The binder, an antibody Fv, covers a surface of strands, loops and a short helix on a DUF1971 domain-containing protein from Erythrobacteraceae. Basic side chains lie there alongside a hydrophobic patch.

Target: MSEARLKTYRQIGPFDETSLPAGLLAEHRLKPGTWGRLEMIAGAVMLVWDDEAGGRERLSAGDIARIPPQRPHHLEPEGPFTLSIAFQRPA

Starting design: VH: QVQLVQSGAEVRKPGASTKVSCKASGYTITDHDIHWVRQAPGQGLEWMGIILPSIGYTTYAQKLQGRVTMTRDTSTSTVYMELSSLRSEDTAVYYCAREEIFDDDLSQPLAYWGQGTLVTVSS VL: QSVLTQPSSVSGTPGQRVTISCSGSSSIFRNHPMNWYQQLPGTAPKLLIYGNNNRLSGVPDRFSGSKSGTSASLAISGLQSEDEADYYCAADLQGDNPLVFGGGTKLTVL

Folding the sequences together gives this model.
């Protein structure tokens, strides 16, 4: 599905280092058909891909990351931060 | 107010199928995911699977894969669970339960439950 | 056998404080929030606690949840006869098997 046809069905945050749900710091994945839109407001976090393809993406203020369904990942904070998350599904 | 109303009790023979309905009211069914949980007499709760009514996607418990099918009809605000090739150990109360969304939590707890549907499998 | 282990039974007398434990392996349990359900005889389960320690609206404040390491606890203070029920912990393990229940604990109020 193209991202152009995604609709936000849930918005959470903003979170900082004291309020971020602990599950985001451990390996997890989104439900089938569900995308994440992570928006960095302040500071930085590392988005780490936990599948065999791997990869790490540093996200800082103003960055937006798209997280595809079912792909294992977690966040690693790099100091103080503020971020928000939208969950999206096909319209 | 949110309510999940399930279809009535059923008696089935081994090898048959059962299809349980769960009609949602008090909210838009595509806004929340629905789980199915069963409980054999005197036993604990066993997760069966989840359906995402907005898109019709499903994930099933590994031990039930191949025997369970979950579907939805958004026009009637109803989800269905069908279990085939029934065995005596499938005798249980079957519950639908709505996943709740809390702003400060990603655990996806089950805040609203149907009344349960007893399915008895006997020869 | 459940990945979440609960004692099969716990008992207490009215007015006392009881705890119900729930434990699992560190590789699964550590970062997954714990929810707690109460099931009165002949009824559907009822959510009491979500996200380790958040009471659902309408749940009495004598119910509380906590989590430490690979163990979680439901505490019931001021035990009352209507608290006699089965109690289940549950965790969202994420991925392909997203929800698991503990085996359940029967609480008897003596």
């Amino acid at each position: 599905m193209s991202e152009a046809r995604l609709k936000t069905y849930r918005q959470i945050g903003p979170f900082d280092e004291t309020s971020l749900p602990a599950g985001l710091l451990a390996e997890h994945r989104l439900k089938p058909g569900t995308w994440g839109r992570l928006e960095m407001i302040a500071g930085a976090v590392m988005l780490v891909w936990d599948d065999e393809a791997g990869g790490r993406e540093r996200l800082s203020a103003g960055d937006i990351a798209r997280i595809p369904p079912q792909r294992p990942h977690h966040l690693e904070p790099e100091g103080p931060f503020t971020l928000s998350i939208a969950f999206q599904r096909p319209a | 107010q949110v309510q999940l109303v399930q279809s009535g009790a059923e008696v089935r023979k081994p090898g048959a199928s059962t299809k349980v309905s769960c009609k949602a009211s008090g909210y838009t069914i595509t806004d929340h995911d629905i789980h199915w949980v069963r409980q054999a007499p005197g036993q604990g709760l066993e997760w069966m699977g989840i359906i995402l009514p907005s898109i019709g996607y499903t994930t099933y418990a590994q031990k039930l894969q191949g025997r369970v099918t979950m579907t939805r009809d958004t026009s009637t605000s109803t989800v269905y669970m069908e279990l085939s090739s029934l065995r005596s150990e499938d005798t249980a109360v079957y519950y639908c339960a709505r996943e709740e969304i809390f702003d400060d939590d990603l655990s996806q707890p089950l805040a609203y439950w149907g009344q349960g549907t007893l399915v008895t499998v006997s020869s | 056998q459940s990945v979440l282990t609960q004692p099969s039974s716990v008992s207490g007398t009215p007015g006392q404080r009881v705890t119900i434990s729930c434990s699992g392996s560190s590789s699964i349990f550590r970062n997954h929030p714990m929810n707690w359900y109460q099931q009165l005889p002949g009824t559907a389960p009822k959510l009491l606690i979500y996200g380790n320690n958040n009471r659902l609206s309408g749940v009495p404040d004598r119910f509380s949840g906590s989590k430490s390491g690979t163990s979680a606890s439901l505490a019931i203070s001021g035990l009352q006869s209507e608290d006699e029920a089965d109690y289940y912990c549950a965790a969202d393990l994420q991925g392909d098997n997203p929800l698991v229940f503990g085996g359940g604990t029967k609480l008897t109020v003596l």

Numbering is sequential along each chain. Binder residues are marked heavy or light, and unmarked residues are the target's. Every structure and change in binding here is a computed prediction, unconfirmed by measurement. Each design mutates the template, the best design so far.

## Design 1

Heavy D105, in CDR-H3, makes a backbone hydrogen bond to R10. Would heavy D105V hurt how the binder sticks to the target?

Result: No, little effect is predicted, and the template stays. Valine loses that bond but packs against L24 and F87, perhaps an even trade.

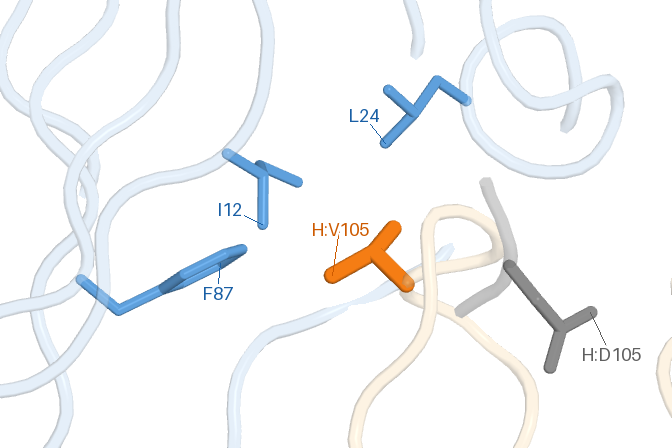
Heavy D105V near I12, L24 and F87, with the old side chain gray, the new one orange and target residues blue. In every panel, a dashed line is a polar contact in that particular model; the text goes by what most predictions agree on, which may be fewer bonds.

## Design 2

In CDR-H2, heavy L52 rests against K31 and R89, and heavy I55 against G33 and R89. Do heavy L52F and I55V together reduce binding?

Result: Yes, predicted binding falls, so both are dropped. The binder cannot be placed reliably. The ring may crowd the site, or the shorter valine may leave a gap.

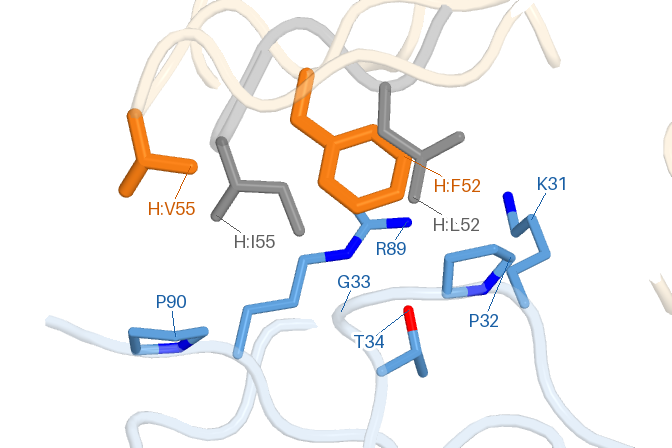
Heavy L52F and I55V near K31, G33 and R89.

## Design 3

Heavy I50, in CDR-H2, touches K31, while heavy L106, in CDR-H3, lies against P21, L24 and F87. Is a design with heavy I50A and L106H an improvement over the template?

Result: No, it is a predicted step backward and is discarded. Its position on the target is uncertain. Both mutations give up aliphatic surface, so either could be responsible.

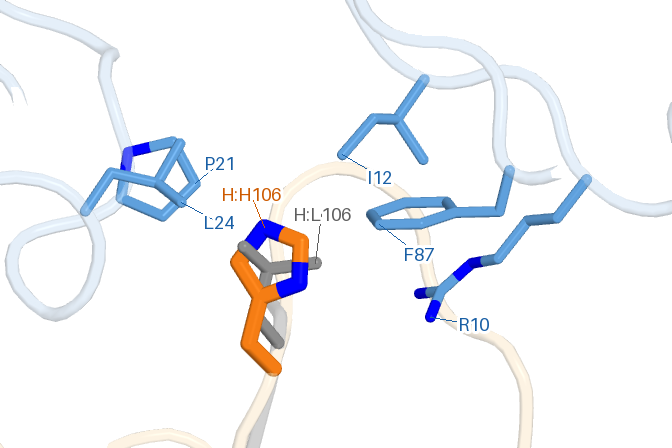
Heavy L106H, overlaid on the earlier pose, near P21, L24 and F87.

## Design 4

Heavy I55L reshapes the side chain touching G33 and R89, and heavy L106F puts a ring where leucine meets P21, L24 and F87. Is binding diminished?

Result: Yes, it is computed to be weaker, and the template stays. No dependable pose emerges. Both replacements are hydrophobic, suggesting that shape matters at one or both sites.

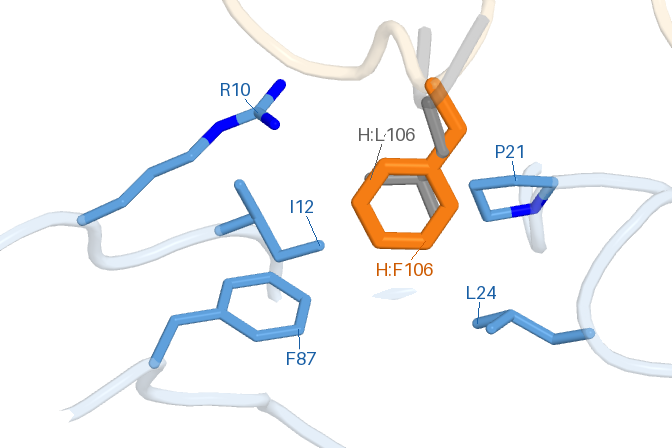
Heavy L106F near P21, L24 and F87.

## Design 5

Heavy I101, in CDR-H3, packs against R10, while light P33, in CDR-L1, has no lasting target contact. Would heavy I101F with light P33G hurt binding?

Result: No, the pair should actually help, and this becomes the template. Phenylalanine still touches R10, and glycine stays off the target. An aromatic face may suit arginine, or glycine may relax its loop; the effects cannot be separated.

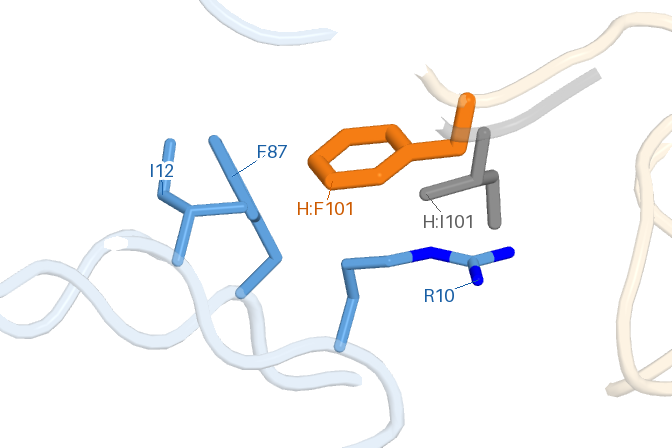
Heavy I101F near R10, I12 and F87.

## Design 6

Heavy E99, in CDR-H3, forms a salt bridge with K31. Does heavy E99L reduce binding?

Result: Yes, predicted binding drops sharply, and glutamate stays. The modelled complex becomes unreliable. Leucine cannot pair with lysine's positive charge, which probably explains the loss.

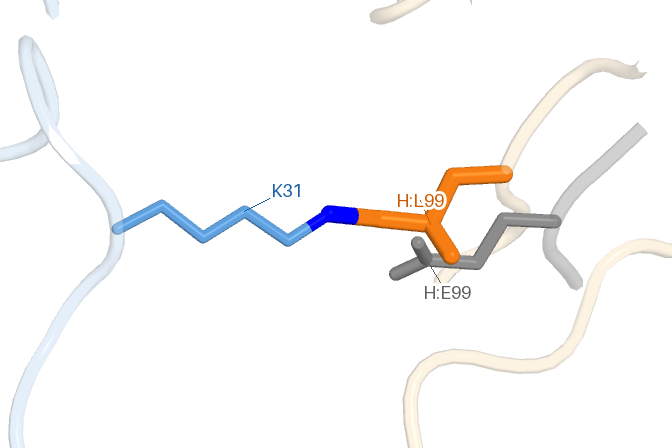
Heavy E99L beside K31.

## Design 7

Heavy S54, in CDR-H2, only grazes R89 in the current template. Is heavy S54K an improvement?

Result: No, predicted binding worsens, so serine stays. Lysine finds no stable partner, and heavy I55 loses contact with R89. Repulsion between lysine and arginine is a plausible cause.

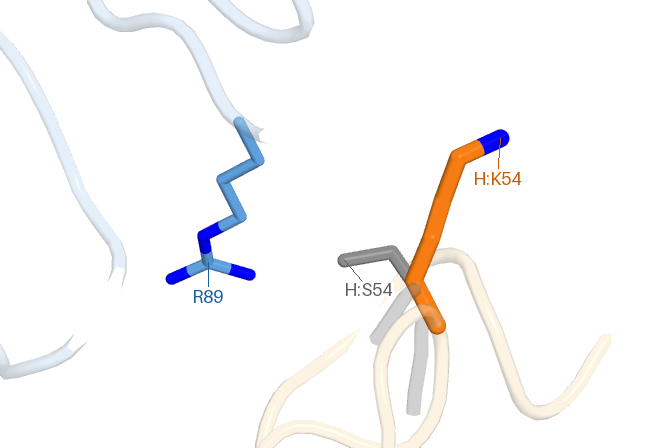
Heavy S54K beside R89.

## Design 8

Heavy F101 lies against R10, and heavy F101Y adds a hydroxyl to its ring. Is binding diminished?

Result: No, it is predicted to be enhanced, giving a new template. Tyrosine touches both Y9 and R10. Heavy D103 gains a backbone-to-backbone hydrogen bond with G13, and heavy L106 and S107 gain backbone hydrogen bonds to R10. The more polar ring may help seat the whole loop.

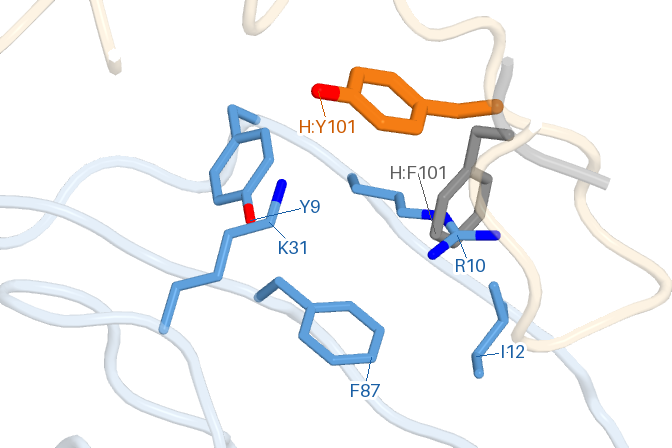
Heavy F101Y near Y9, R10 and I12.

## Design 9

Heavy L52 now touches R89, and heavy Y57, also in CDR-H2, covers P32 and G33. Would heavy L52M with Y57F hurt binding?

Result: Yes, it is predicted to hurt badly, and neither is kept. Methionine reaches K31, G33 and R89, and phenylalanine still covers P32 and G33, but heavy D103 loses its bond to G13. These modest changes hardly explain so large a loss.

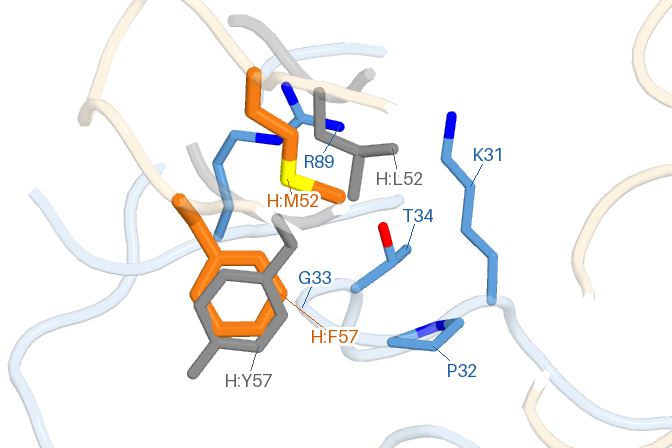
Heavy L52M and Y57F near K31, P32, G33 and R89.

## Design 10

Heavy L52 packs against R89, while heavy L106 makes a backbone hydrogen bond to R10 and touches P21, G23 and L24. Do heavy L52I and L106K reduce binding?

Result: Yes, computed binding declines, and the template stays. The binder sits differently, with isoleucine on F87 and lysine lacking any consistent contact. A charge probably suits the hydrophobic patch poorly, though isoleucine may contribute.

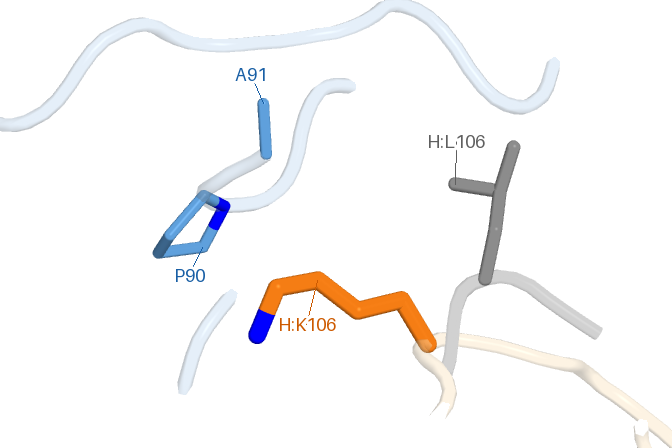
Heavy L106K near P90 and A91, with the old binder overlaid on the new pose.

## Design 11

Heavy F102 and D105, in CDR-H3, each make a backbone hydrogen bond to R10. Does combining heavy F102W and D105T improve on the template?

Result: No, it is a predicted setback and is dropped. Neither new residue holds the target. Heavy D103 trades its G13 bond for one to R10, heavy D104 meets F15, and heavy L106 loses its R10 bond and P21 contact. The loop seems to rearrange unfavorably.

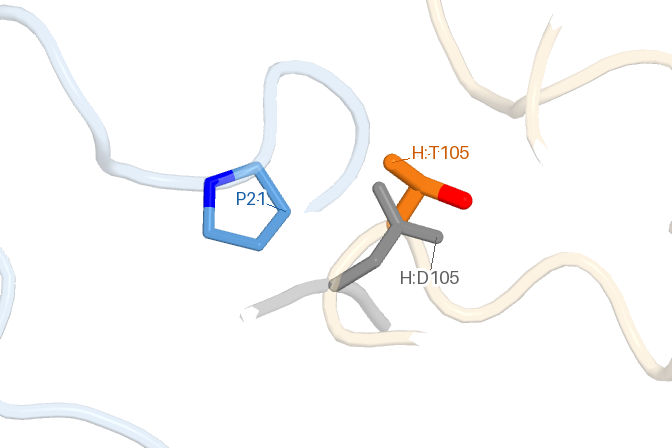
Heavy D105T near P21.

## Design 12

Heavy D103, in CDR-H3, bonds backbone to backbone with G13. Is binding diminished by heavy D103S?

Result: No, predicted binding strengthens, and this design becomes the template. Serine keeps the same bond, so the contacts do not explain the gain. A smaller, neutral side chain may be easier to accommodate.

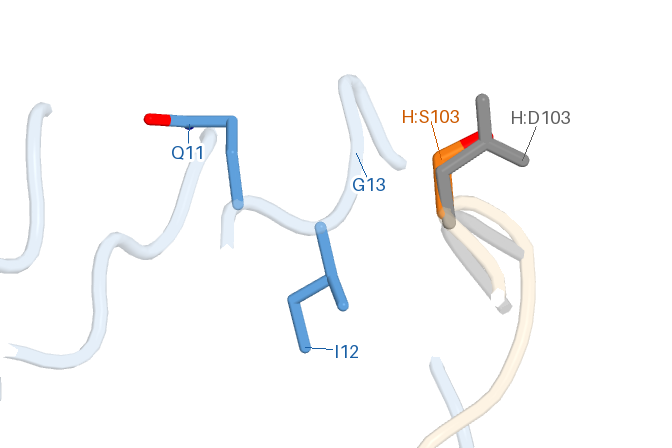
Heavy D103S near Q11, I12 and G13.

## Design 13

Heavy Y101 rests against Y9 and R10. Would removing its hydroxyl with heavy Y101F hurt binding?

Result: Yes, a large loss is predicted, so tyrosine stays. Phenylalanine touches the same residues, but heavy Q108 loses a hydrogen bond to K31. The hydroxyl may support neighboring contacts indirectly.

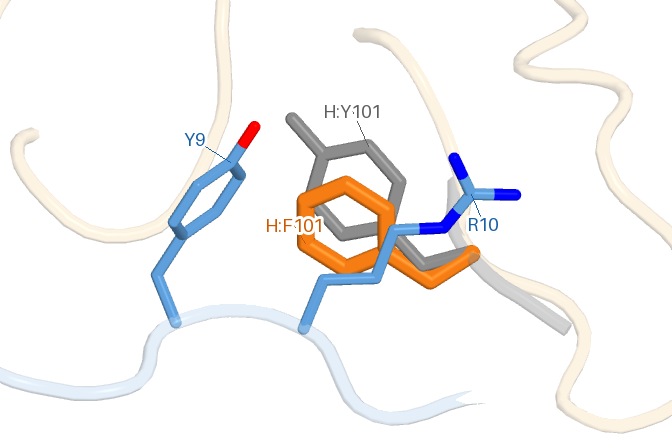
Heavy Y101F beside Y9 and R10.

## Design 14

Heavy S54 brushes R89, and heavy Y101 touches Y9 and R10. Does heavy S54N combined with Y101F reduce binding?

Result: Yes, predicted binding is much weaker, and the template stays. Asparagine packs against R89, phenylalanine keeps Y9 and R10, and heavy D31 gains a salt bridge with K7. Heavy L52 and I55 shift onto P32, the former leaving R89 and the latter G33 and P90. The missing hydroxyl alone could account for the decline.

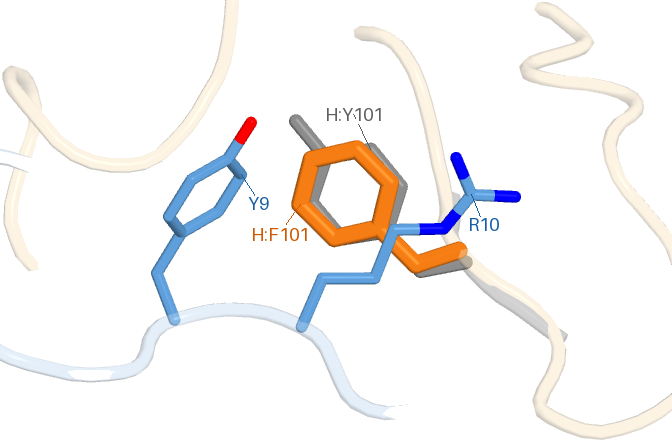
Heavy Y101F, from the design with heavy S54N, beside Y9 and R10.

## Design 15

Light N97, in CDR-L3, has no persistent target contact, while heavy Y101 lies against Y9 and R10. Is light N97Q with heavy Y101F an improvement?

Result: No, it is a large predicted step backward and is discarded. Glutamine stays clear of the target, and phenylalanine touches R10 and I12. Backbone hydrogen bonds disappear from heavy S103 to G13 and from heavy D105 and L106 to R10. Losing tyrosine is again the likely cause.

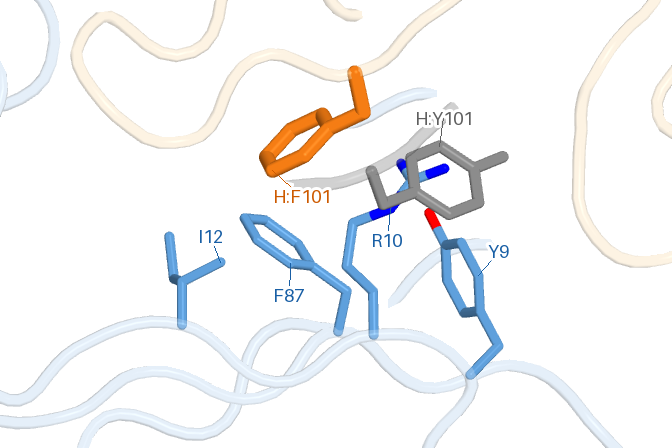
Heavy Y101F, from the design with light N97Q, near Y9, R10 and I12.

## What the target favors

Design 12 is the best overall, carrying heavy I101Y, heavy D103S and light P33G. Its interface is modelled with confidence, and it is predicted to bind far better than the starting design.

Final design: VH: QVQLVQSGAEVRKPGASTKVSCKASGYTITDHDIHWVRQAPGQGLEWMGIILPSIGYTTYAQKLQGRVTMTRDTSTSTVYMELSSLRSEDTAVYYCAREEYFSDDLSQPLAYWGQGTLVTVSS VL: QSVLTQPSSVSGTPGQRVTISCSGSSSIFRNHGMNWYQQLPGTAPKLLIYGNNNRLSGVPDRFSGSKSGTSASLAISGLQSEDEADYYCAADLQGDNPLVFGGGTKLTVL

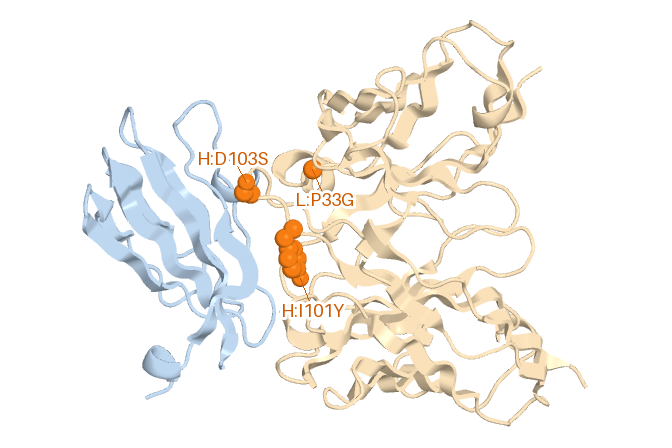
The final complex, with the target pale blue, the binder pale orange and side chains that differ from the start as orange spheres.

The predictions favor acidic partners for the target's basic residues: heavy E99 for K31, and heavy D33 for K31 and R89. They favor tyrosine at heavy 101 against Y9 and R10, serine over aspartate at heavy 103 beside G13, and a CDR-H3 that keeps its backbone hydrogen bonds to R10.

Nonpolar packing comes from heavy L106 on P21, G23 and L24, and from heavy L52, I55 and Y57 around P32, G33, R89 and P90. These are best retained, although they were mutated only in pairs. The light chain adds Q94 against H28 and a hydrogen bond from D96 to Q70.

The predictions argue most clearly against removing the charge at heavy 99, removing the hydroxyl at heavy 101, or placing lysine at heavy 54 beside R89.